Side chains at the interface of a minibinder and an SCP domain

The target is an SCP domain-containing protein from Alphaproteobacteria: MSRQWARRVLGVVLLASAPAIMGASDFTGRFEQRVLAAHNRERSALGIAPLRWDPALAASARLWAAHLSASGRFEHAPERADEPQGENLWAGTRGYYGLEAMVDGWVREKRYFRPGTFPHNSTTGRVEDVGHYTQLVWRETRRVGCALASGTREDVLVCRYSEAGNYIGERPF

The starting design is a 66-residue minibinder: MTPEEYAEFLDQFAKVYFKFRVRLADGSIKVYAVDTRFDPETGKIYAVDPALVRARHADPLALHAQ

Backbone model:
């Protein structure tokens, strides 16, 4: 009695889970394309070389997004001395924002942007008004990798960049 | 607005962070993080601590040190 019952219950649960996971590869492919396109649309408009997707940066972003989602904390990843990575973060109400809207939140900082040497790129005098945008369009940054994690109440988007941007005393472009 | 009221006001907005860096004379890199709130309706960005806005004019980098 118990052996047959336990096997049937386990098999049903395992079978029901597999089809939902197969859709993740299509979702992942569209995620990468959409995030990269949102970055490169702005870079193209400025005449700056497009970013390339980097799977290692995306894996790093996924570990951090999972950490933030599980802990409920909103904080930057610790800096790695041997592989510095730029970072932009977003956390907002789950299901409220499309992926393009999240990246657009960083791009819209351009309305305060002025050419010059970082951190003096804001017409407002506040680096926090432009600092996601300057990383997004940083000329020397070549690669990006991002991940999205959904927590109980928030979606968390982490993007990692290499070369890291936002160096004091350097120009974004 | 009290600090508690300001914190509740900020709870309605998206949380956004970025990093920036300084190359020090000894060749090391110091990393700074900036924590703000973003209103998607208006595009306005709010400092988490309103007192940091006043001190920023003296030394803007000191307000964001990790």
């Amino acid at each position: 009695m118990s052996r047959q019952w336990a096997r049937r219950v386990l098999g049903v649960v395992l079978l029901a889970s597999a089809p939902a996971i197969m859709g993740a590869s299509d979702f992942t492919g569209r995620f990468e394309q959409r995030v990269l396109a949102a970055h490169n649309r702005e870079r193209s408009a400025l005449g700056i070389a497009p970013l390339r997707w980097d799977p290692a940066l995306a894996a790093s972003a996924r570990l951090w997004a999972a950490h933030l989602s599980a802990s409920g904390r909103f904080e930057h990843a610790p800096e790695r001395a041997d592989e510095p990575q730029g970072e932009n973060l977003w956390a907002g109400t789950r299901g409220y924002y499309g992926l393009e809207a999240m990246v657009d939140g960083w791009v819209r900082e351009k309305r305060y942007f002025r050419p010059g040497t970082f951190p003096h790129n804001s017409t407002t005098g506040r680096v926090e008004d432009v600092g996601h945008y300057t990383q997004l369009v940083w000329r020397e940054t070549r690669r990006v990798g991002c991940a999205l994690a959904s927590g109980t109440r928030e979606d968390v988007l982490v993007c990692r960049y290499s070369e890291a941007g936002n160096y004091i005393g350097e120009r974004p472009f | 607005m009290t600090p508690e009221e300001y914190a509740e006001f900020l709870d309605q907005f998206a949380k956004v962070y970025f990093k920036f860096r300084v190359r020090l004379a000894d060749g090391s890199i110091k990393v700074y993080a900036v924590d703000t709130r973003f209103d998607p309706e208006t595009g306005k960005i709010y400092a988490v601590d309103p007192a940091l806005v006043r001190a920023r004019h003296a030394d803007p980098l000191a307000l964001h040190a990790q």

The site centres on a target strand running from G86 to A91. The binder's first strand pairs with it backbone to backbone, then continues along the target loop that carries N166, Y167 and I168. Around them the target presents rings, including F74, H76, W90 and H132, and acids, including E79, E128 and E154.

All structures and binding outcomes here are computed predictions, not measurements. Each step makes one or more substitutions in the binder and is compared with the best design so far, on which it is built.

1. Y46Q replaces a tyrosine on the binder's third strand that has no lasting contact with the target. The variant ranks lower and cannot be placed reliably on the target. Contacts do not explain this, though the ring may support the binder's own fold.

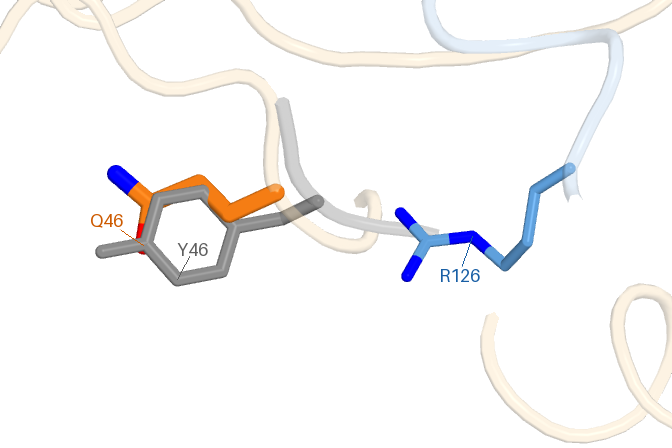
Y46Q near target R126, with the old side chain in gray, the new one in orange and the target in blue. The close-ups each come from a single predicted structure, whose polar contacts are dashed; only those that persist from model to model count as bonds in the text.

2. Y17T shrinks a first-strand residue that lies against target F74, E75, H76 and L89 and hydrogen-bonds to the F74 backbone. Computed binding goes up, and T17 is carried forward. Threonine keeps the backbone pairing with L89, gives up E75 and the bond to F74, and hydrogen-bonds to H76. Nearby, binder K19 trades its bonds to target A77 and E87 for contacts with Q85 and G86. A small side chain probably fits more easily between these target residues.

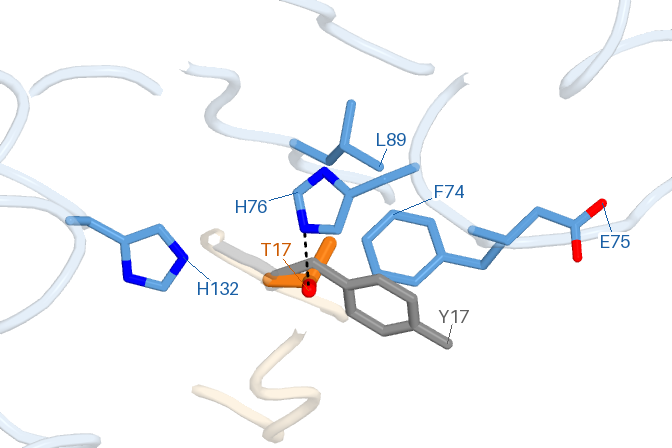
Y17T among target F74, E75, H76, L89 and H132.

3. K19H alters a lysine that rests on target H76, G86 and E87 and forms a salt bridge with E79. This design ranks lower. Histidine hydrogen-bonds to H76 and E87 but loses the salt bridge and a bond to the target's Q85 backbone. Being shorter and mostly uncharged, it seems a poorer partner for this acidic patch.

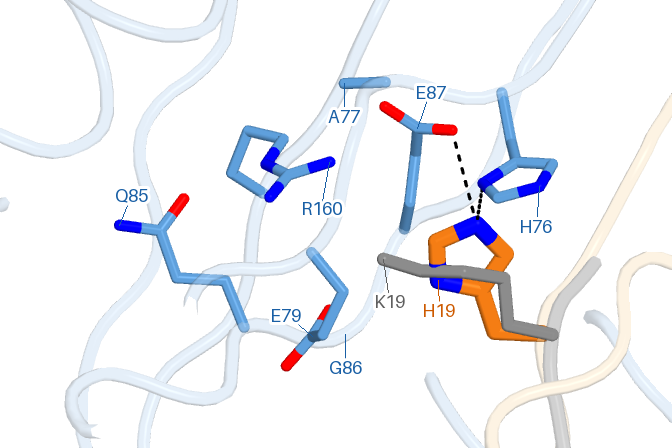
K19H with target H76, E79, Q85, G86 and E87.

4. K15H exchanges a lysine that runs along target F74 and A91 and pairs its charge with E154. Computed binding goes down. The binder's placement becomes uncertain, so the new contacts are unknown, but losing the reach and charge needed for E154 is a plausible cause.

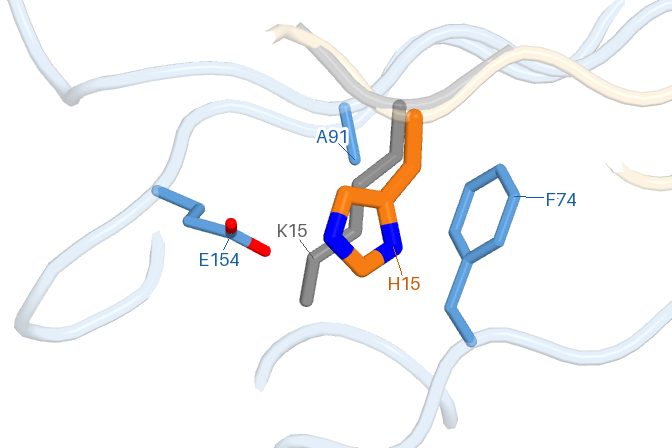
K15H beside target F74, A91 and E154.

5. F18Y+R56F changes a first-strand ring seated among target V127, E128, G131 and H132, along with a second-helix arginine that forms a salt bridge with E128. The pair ranks lower. The tyrosine hydrogen-bonds to the backbone of V127 and E128, while binder F56 touches target I168 and the salt bridge is gone. Either a hydroxyl in a snug pocket or the lost charge could be responsible.

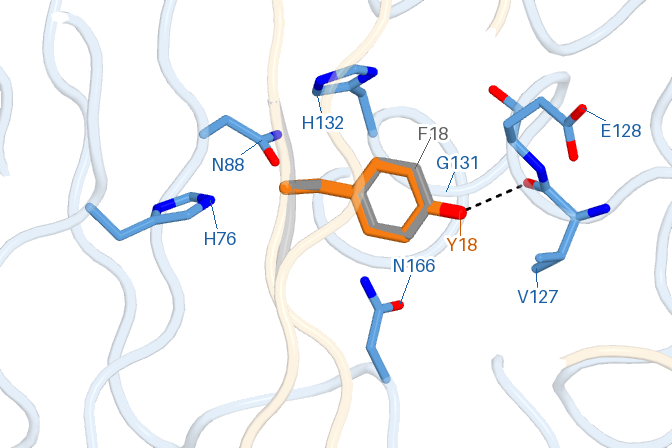
F18Y with target H76, V127, E128, G131 and H132.

6. F18H puts a smaller, polar ring in place of the phenylalanine that contacts target V127, E128, G131 and H132. Computed binding goes down sharply, and no dependable bound arrangement emerges. The pocket appears to prefer a nonpolar ring, since histidine costs more to take out of water and fills less space.

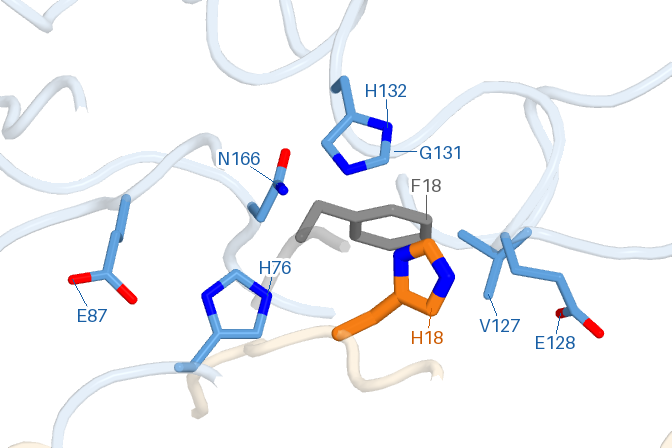
F18H with target H76, E87, V127, E128, G131 and H132.

7. V16M lengthens a first-strand side chain that touches target W90 and H132. The design ranks far higher, and M16 is kept. Methionine retains both contacts and reaches G105 and W106 on a target helix, while binder I45 picks up target Y112. The flexible, nonpolar chain probably fills a space that valine leaves open.

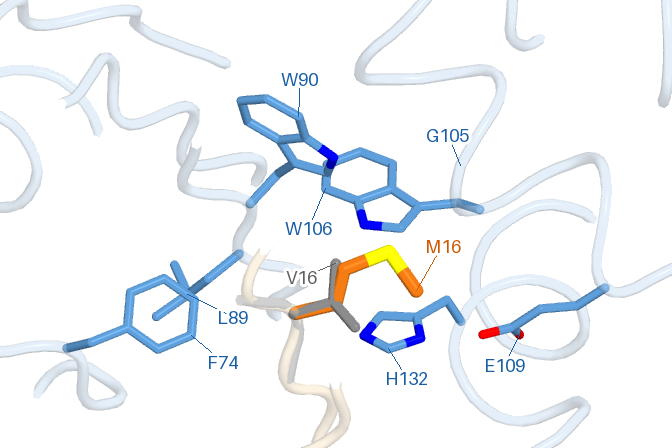
V16M among target W90, G105, W106 and H132.

8. F18W enlarges the ring held by target V127, E128, G131 and H132. Computed binding goes down. Tryptophan additionally reaches target F118, but binder M16 loses target W106 and binder V31 loses target E79. The larger ring may push its neighbours out of position, which suggests that size matters here as well as polarity.

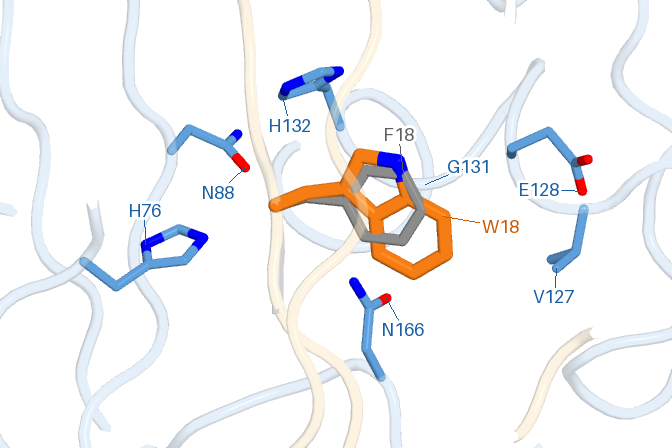
F18W with target H76, V127, E128, G131 and H132.

9. R23V removes a first-strand arginine that leans on target Y167 and forms a salt bridge with E170. The ranking is about the same, so R23 stays. Valine still touches Y167, although the bridge is lost and binder I29 parts from that ring. The charge pair apparently adds little, as is common when water can compete for both partners.

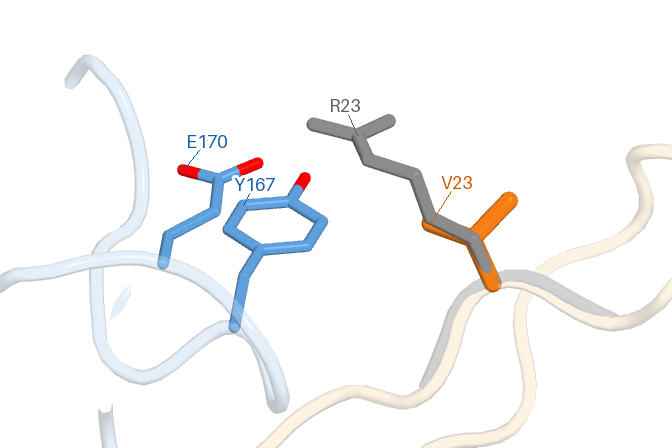
R23V beside target Y167 and E170.

10. L63A trims a second-helix leucine that makes no regular contact with the target. Computed binding is essentially unchanged, and the substitution is not kept. Alanine makes none either, consistent with a position outside the interface.

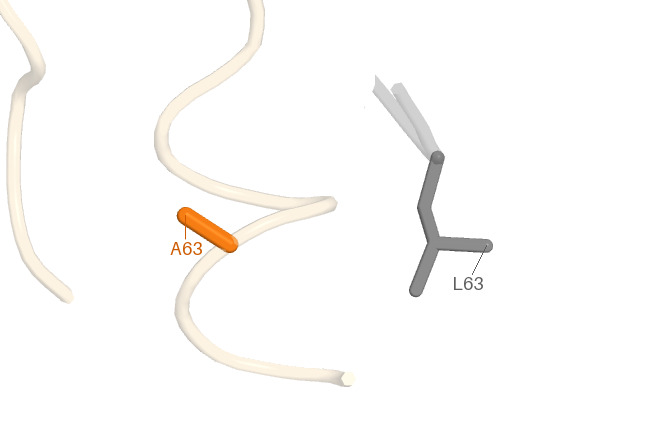
L63A, with the old binder overlaid on the new pose and no target residue near enough to draw.

11. A65Q lengthens a residue near the binder's C terminus that only grazes target H120. The variant ranks about level, and A65 remains. Glutamine finds no stable partner, so this end of the helix seems to contribute little.

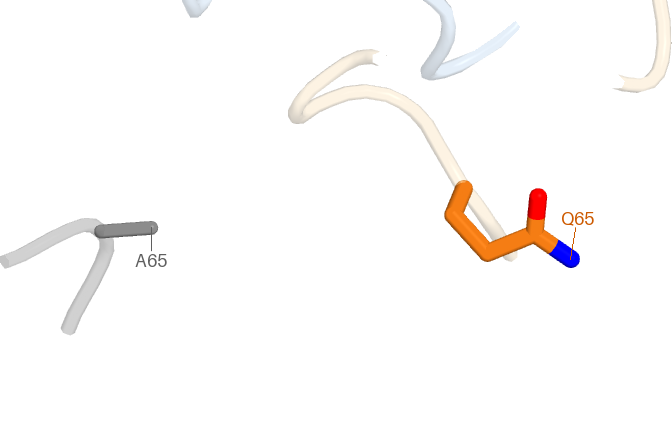
A65Q, with the old binder superposed on the new pose and no target residue in range.

12. R23Q offers a neutral, polar replacement for the arginine that meets target Y167 and E170. Computed binding hardly moves, and arginine is retained. Glutamine holds neither contact, which suggests that both are dispensable at this position.

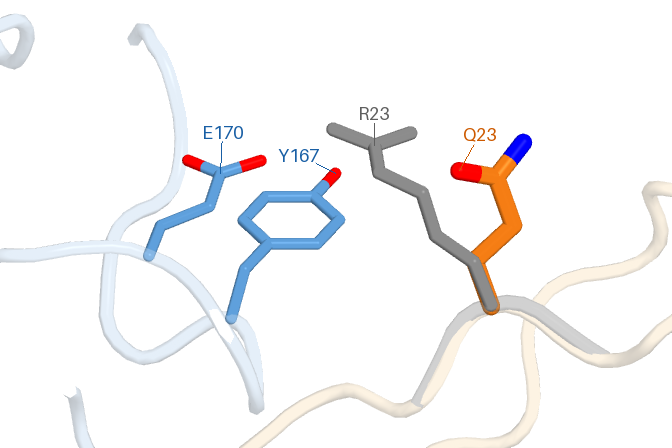
R23Q beside target Y167 and E170.

13. T17A cuts back the threonine that sits against target F74, H76 and L89 and hydrogen-bonds to H76. It ranks about the same, leaving T17 in place. Alanine keeps those neighbours and the backbone bonds to target L89 and H132, but not the bond to H76. The gain in step 2 therefore probably owes more to shedding bulk than to that hydrogen bond.

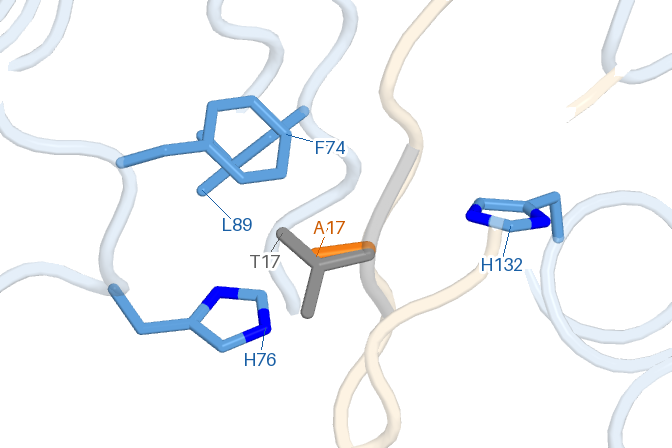
T17A among target F74, H76, L89 and H132.

14. I29V shortens a second-strand residue in contact with target Y167. There is no clear change in computed binding, and I29 stays. Valine reaches the same ring, so the extra carbon appears unnecessary.

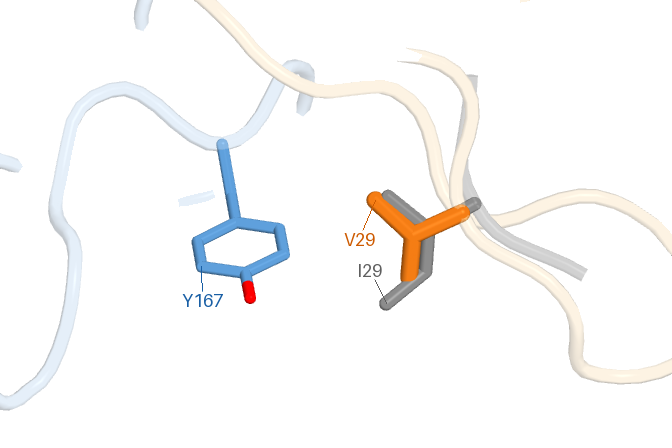
I29V next to target Y167.

15. L61V shortens a second-helix leucine that touches target P119 in the best design so far. The ranking holds roughly steady, and L61 is retained. Valine no longer engages the target, implying that the proline contact is worth little.

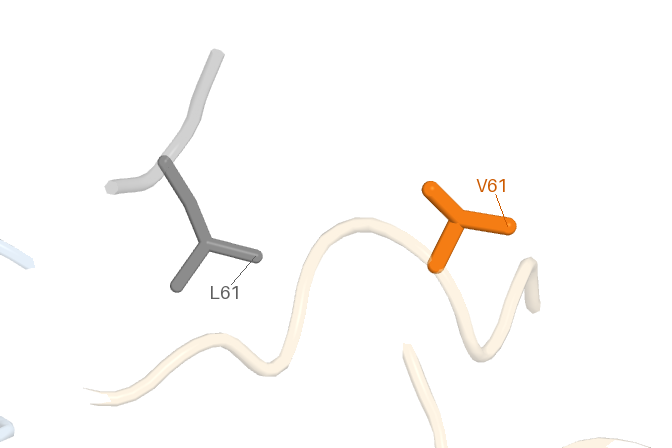
L61V, with the old binder laid over the new pose and no target residue close enough to show.

16. V34F+A65S enlarges a second-strand valine lying against target E128 and adds a hydroxyl to the alanine that brushes target H120. Computed binding goes down. Binder F34 contacts target V127 as well as E128, binder F18 loses V127, and binder S65 has no lasting partner. The new ring may crowd the F18 pocket, although neither substitution is tested alone.

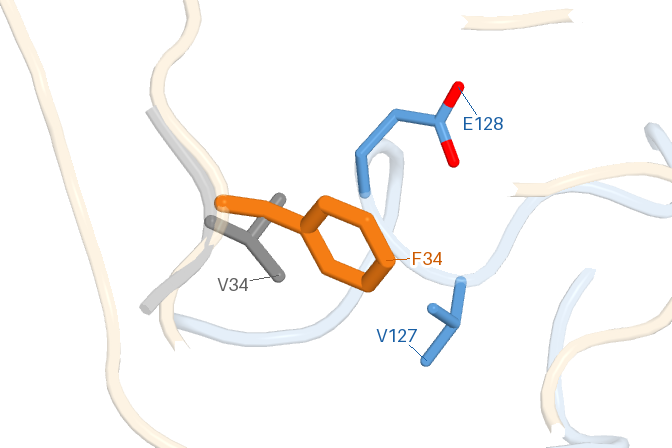
V34F beside target V127 and E128.

17. P40K replaces a loop proline that touches target Y97 and whose backbone hydrogen-bonds to target R108. The result ranks about equal and is not carried forward. Lysine keeps Y97 but loses the bond, while binder A14 also comes to touch Y97. These small shifts may offset each other, or simply matter little.

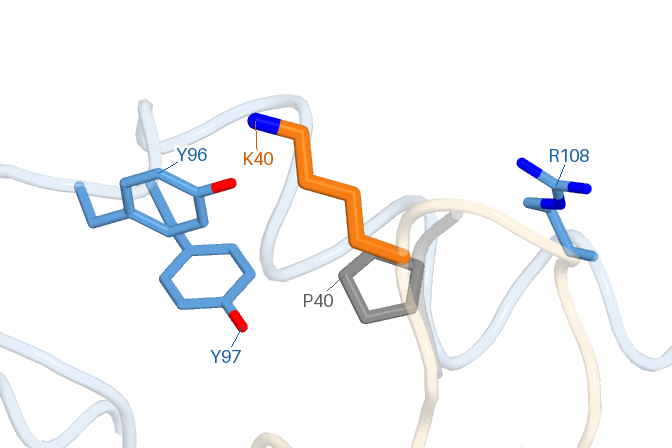
P40K near target Y96, Y97 and R108.

18. T17S+P60A takes a methyl group from the threonine beside target F74, H76 and L89 and replaces a second-helix proline that has no persistent target contact. Computed binding goes up by a large margin, and both substitutions are kept. Serine preserves the threonine's contacts, and binder A60 now meets target I168. Binder R54 gains a salt bridge with target E128 and binder H57 reaches target P119, though binder P40 leaves target Y97 and binder K19 nears the like-charged target R160. Removing proline may let the helix settle against the target, but the shares of the two substitutions cannot be separated.

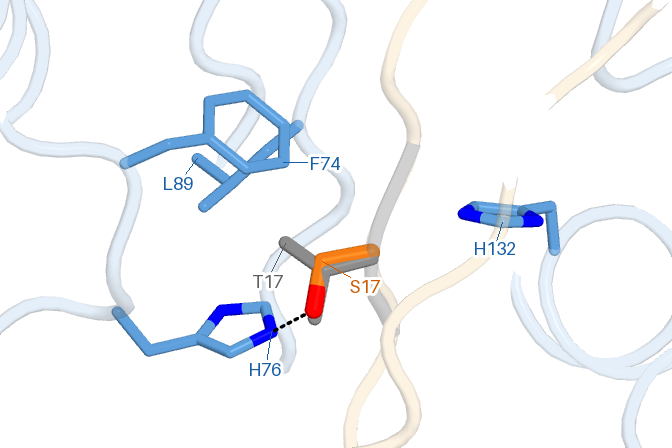
T17S among target F74, H76, L89 and H132.

19. V31K puts a positive charge on the second strand, where valine touches target E79. Computed binding stays about the same, and V31 remains. Lysine lies against E79 without forming a salt bridge, perhaps because binder K19 and R21 already pair with that acid.

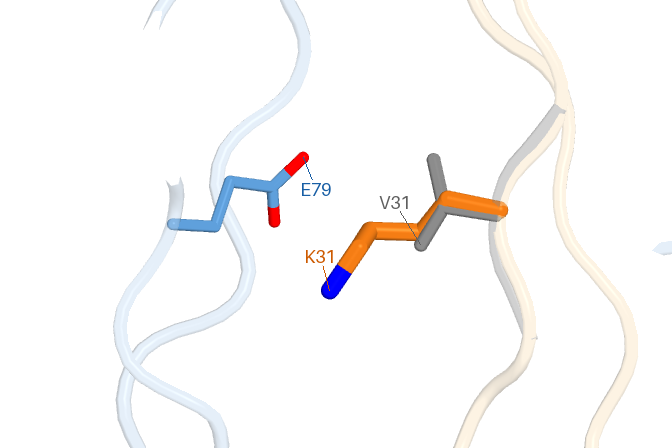
V31K next to target E79.

The best design overall comes from step 18, carries V16M+Y17S+P60A relative to the start, and ranks far higher than the start: MTPEEYAEFLDQFAKMSFKFRVRLADGSIKVYAVDTRFDPETGKIYAVDPALVRARHADALALHAQ

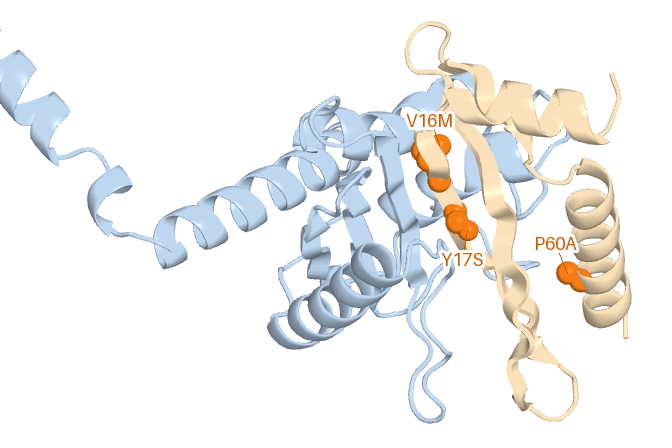
The final complex, with the target in pale blue, the binder in pale orange and the side chains that differ from the start as orange spheres.

The predictions favor a binder whose first strand bonds to the backbone of target L89, A91, N166 and I168 and carries side chains sized to each neighbouring space. Binder position 16 does better with a long, nonpolar methionine that reaches past target W90 to G105 and W106. Position 17 favors a small residue, with the hydroxyl apparently optional. Position 18 favors phenylalanine over both histidine and tryptophan. At binder positions 15 and 19, lysines that reach target E154 and E79 rank above histidines. Binder F20 and R21 also sit in the interface, but go untested.

On the binder's second helix, the predictions favor alanine at 60 against target I168, at least together with serine at 17. Binder positions 23, 29, 31, 40, 61, 63 and 65 tolerate the single substitutions tried, without clear gain. The changes to avoid, as modelled, are a bulky ring at 17, a larger or more polar ring at 18, histidine at 15 or 19, glutamine in place of Y46, and possibly extra bulk at 34.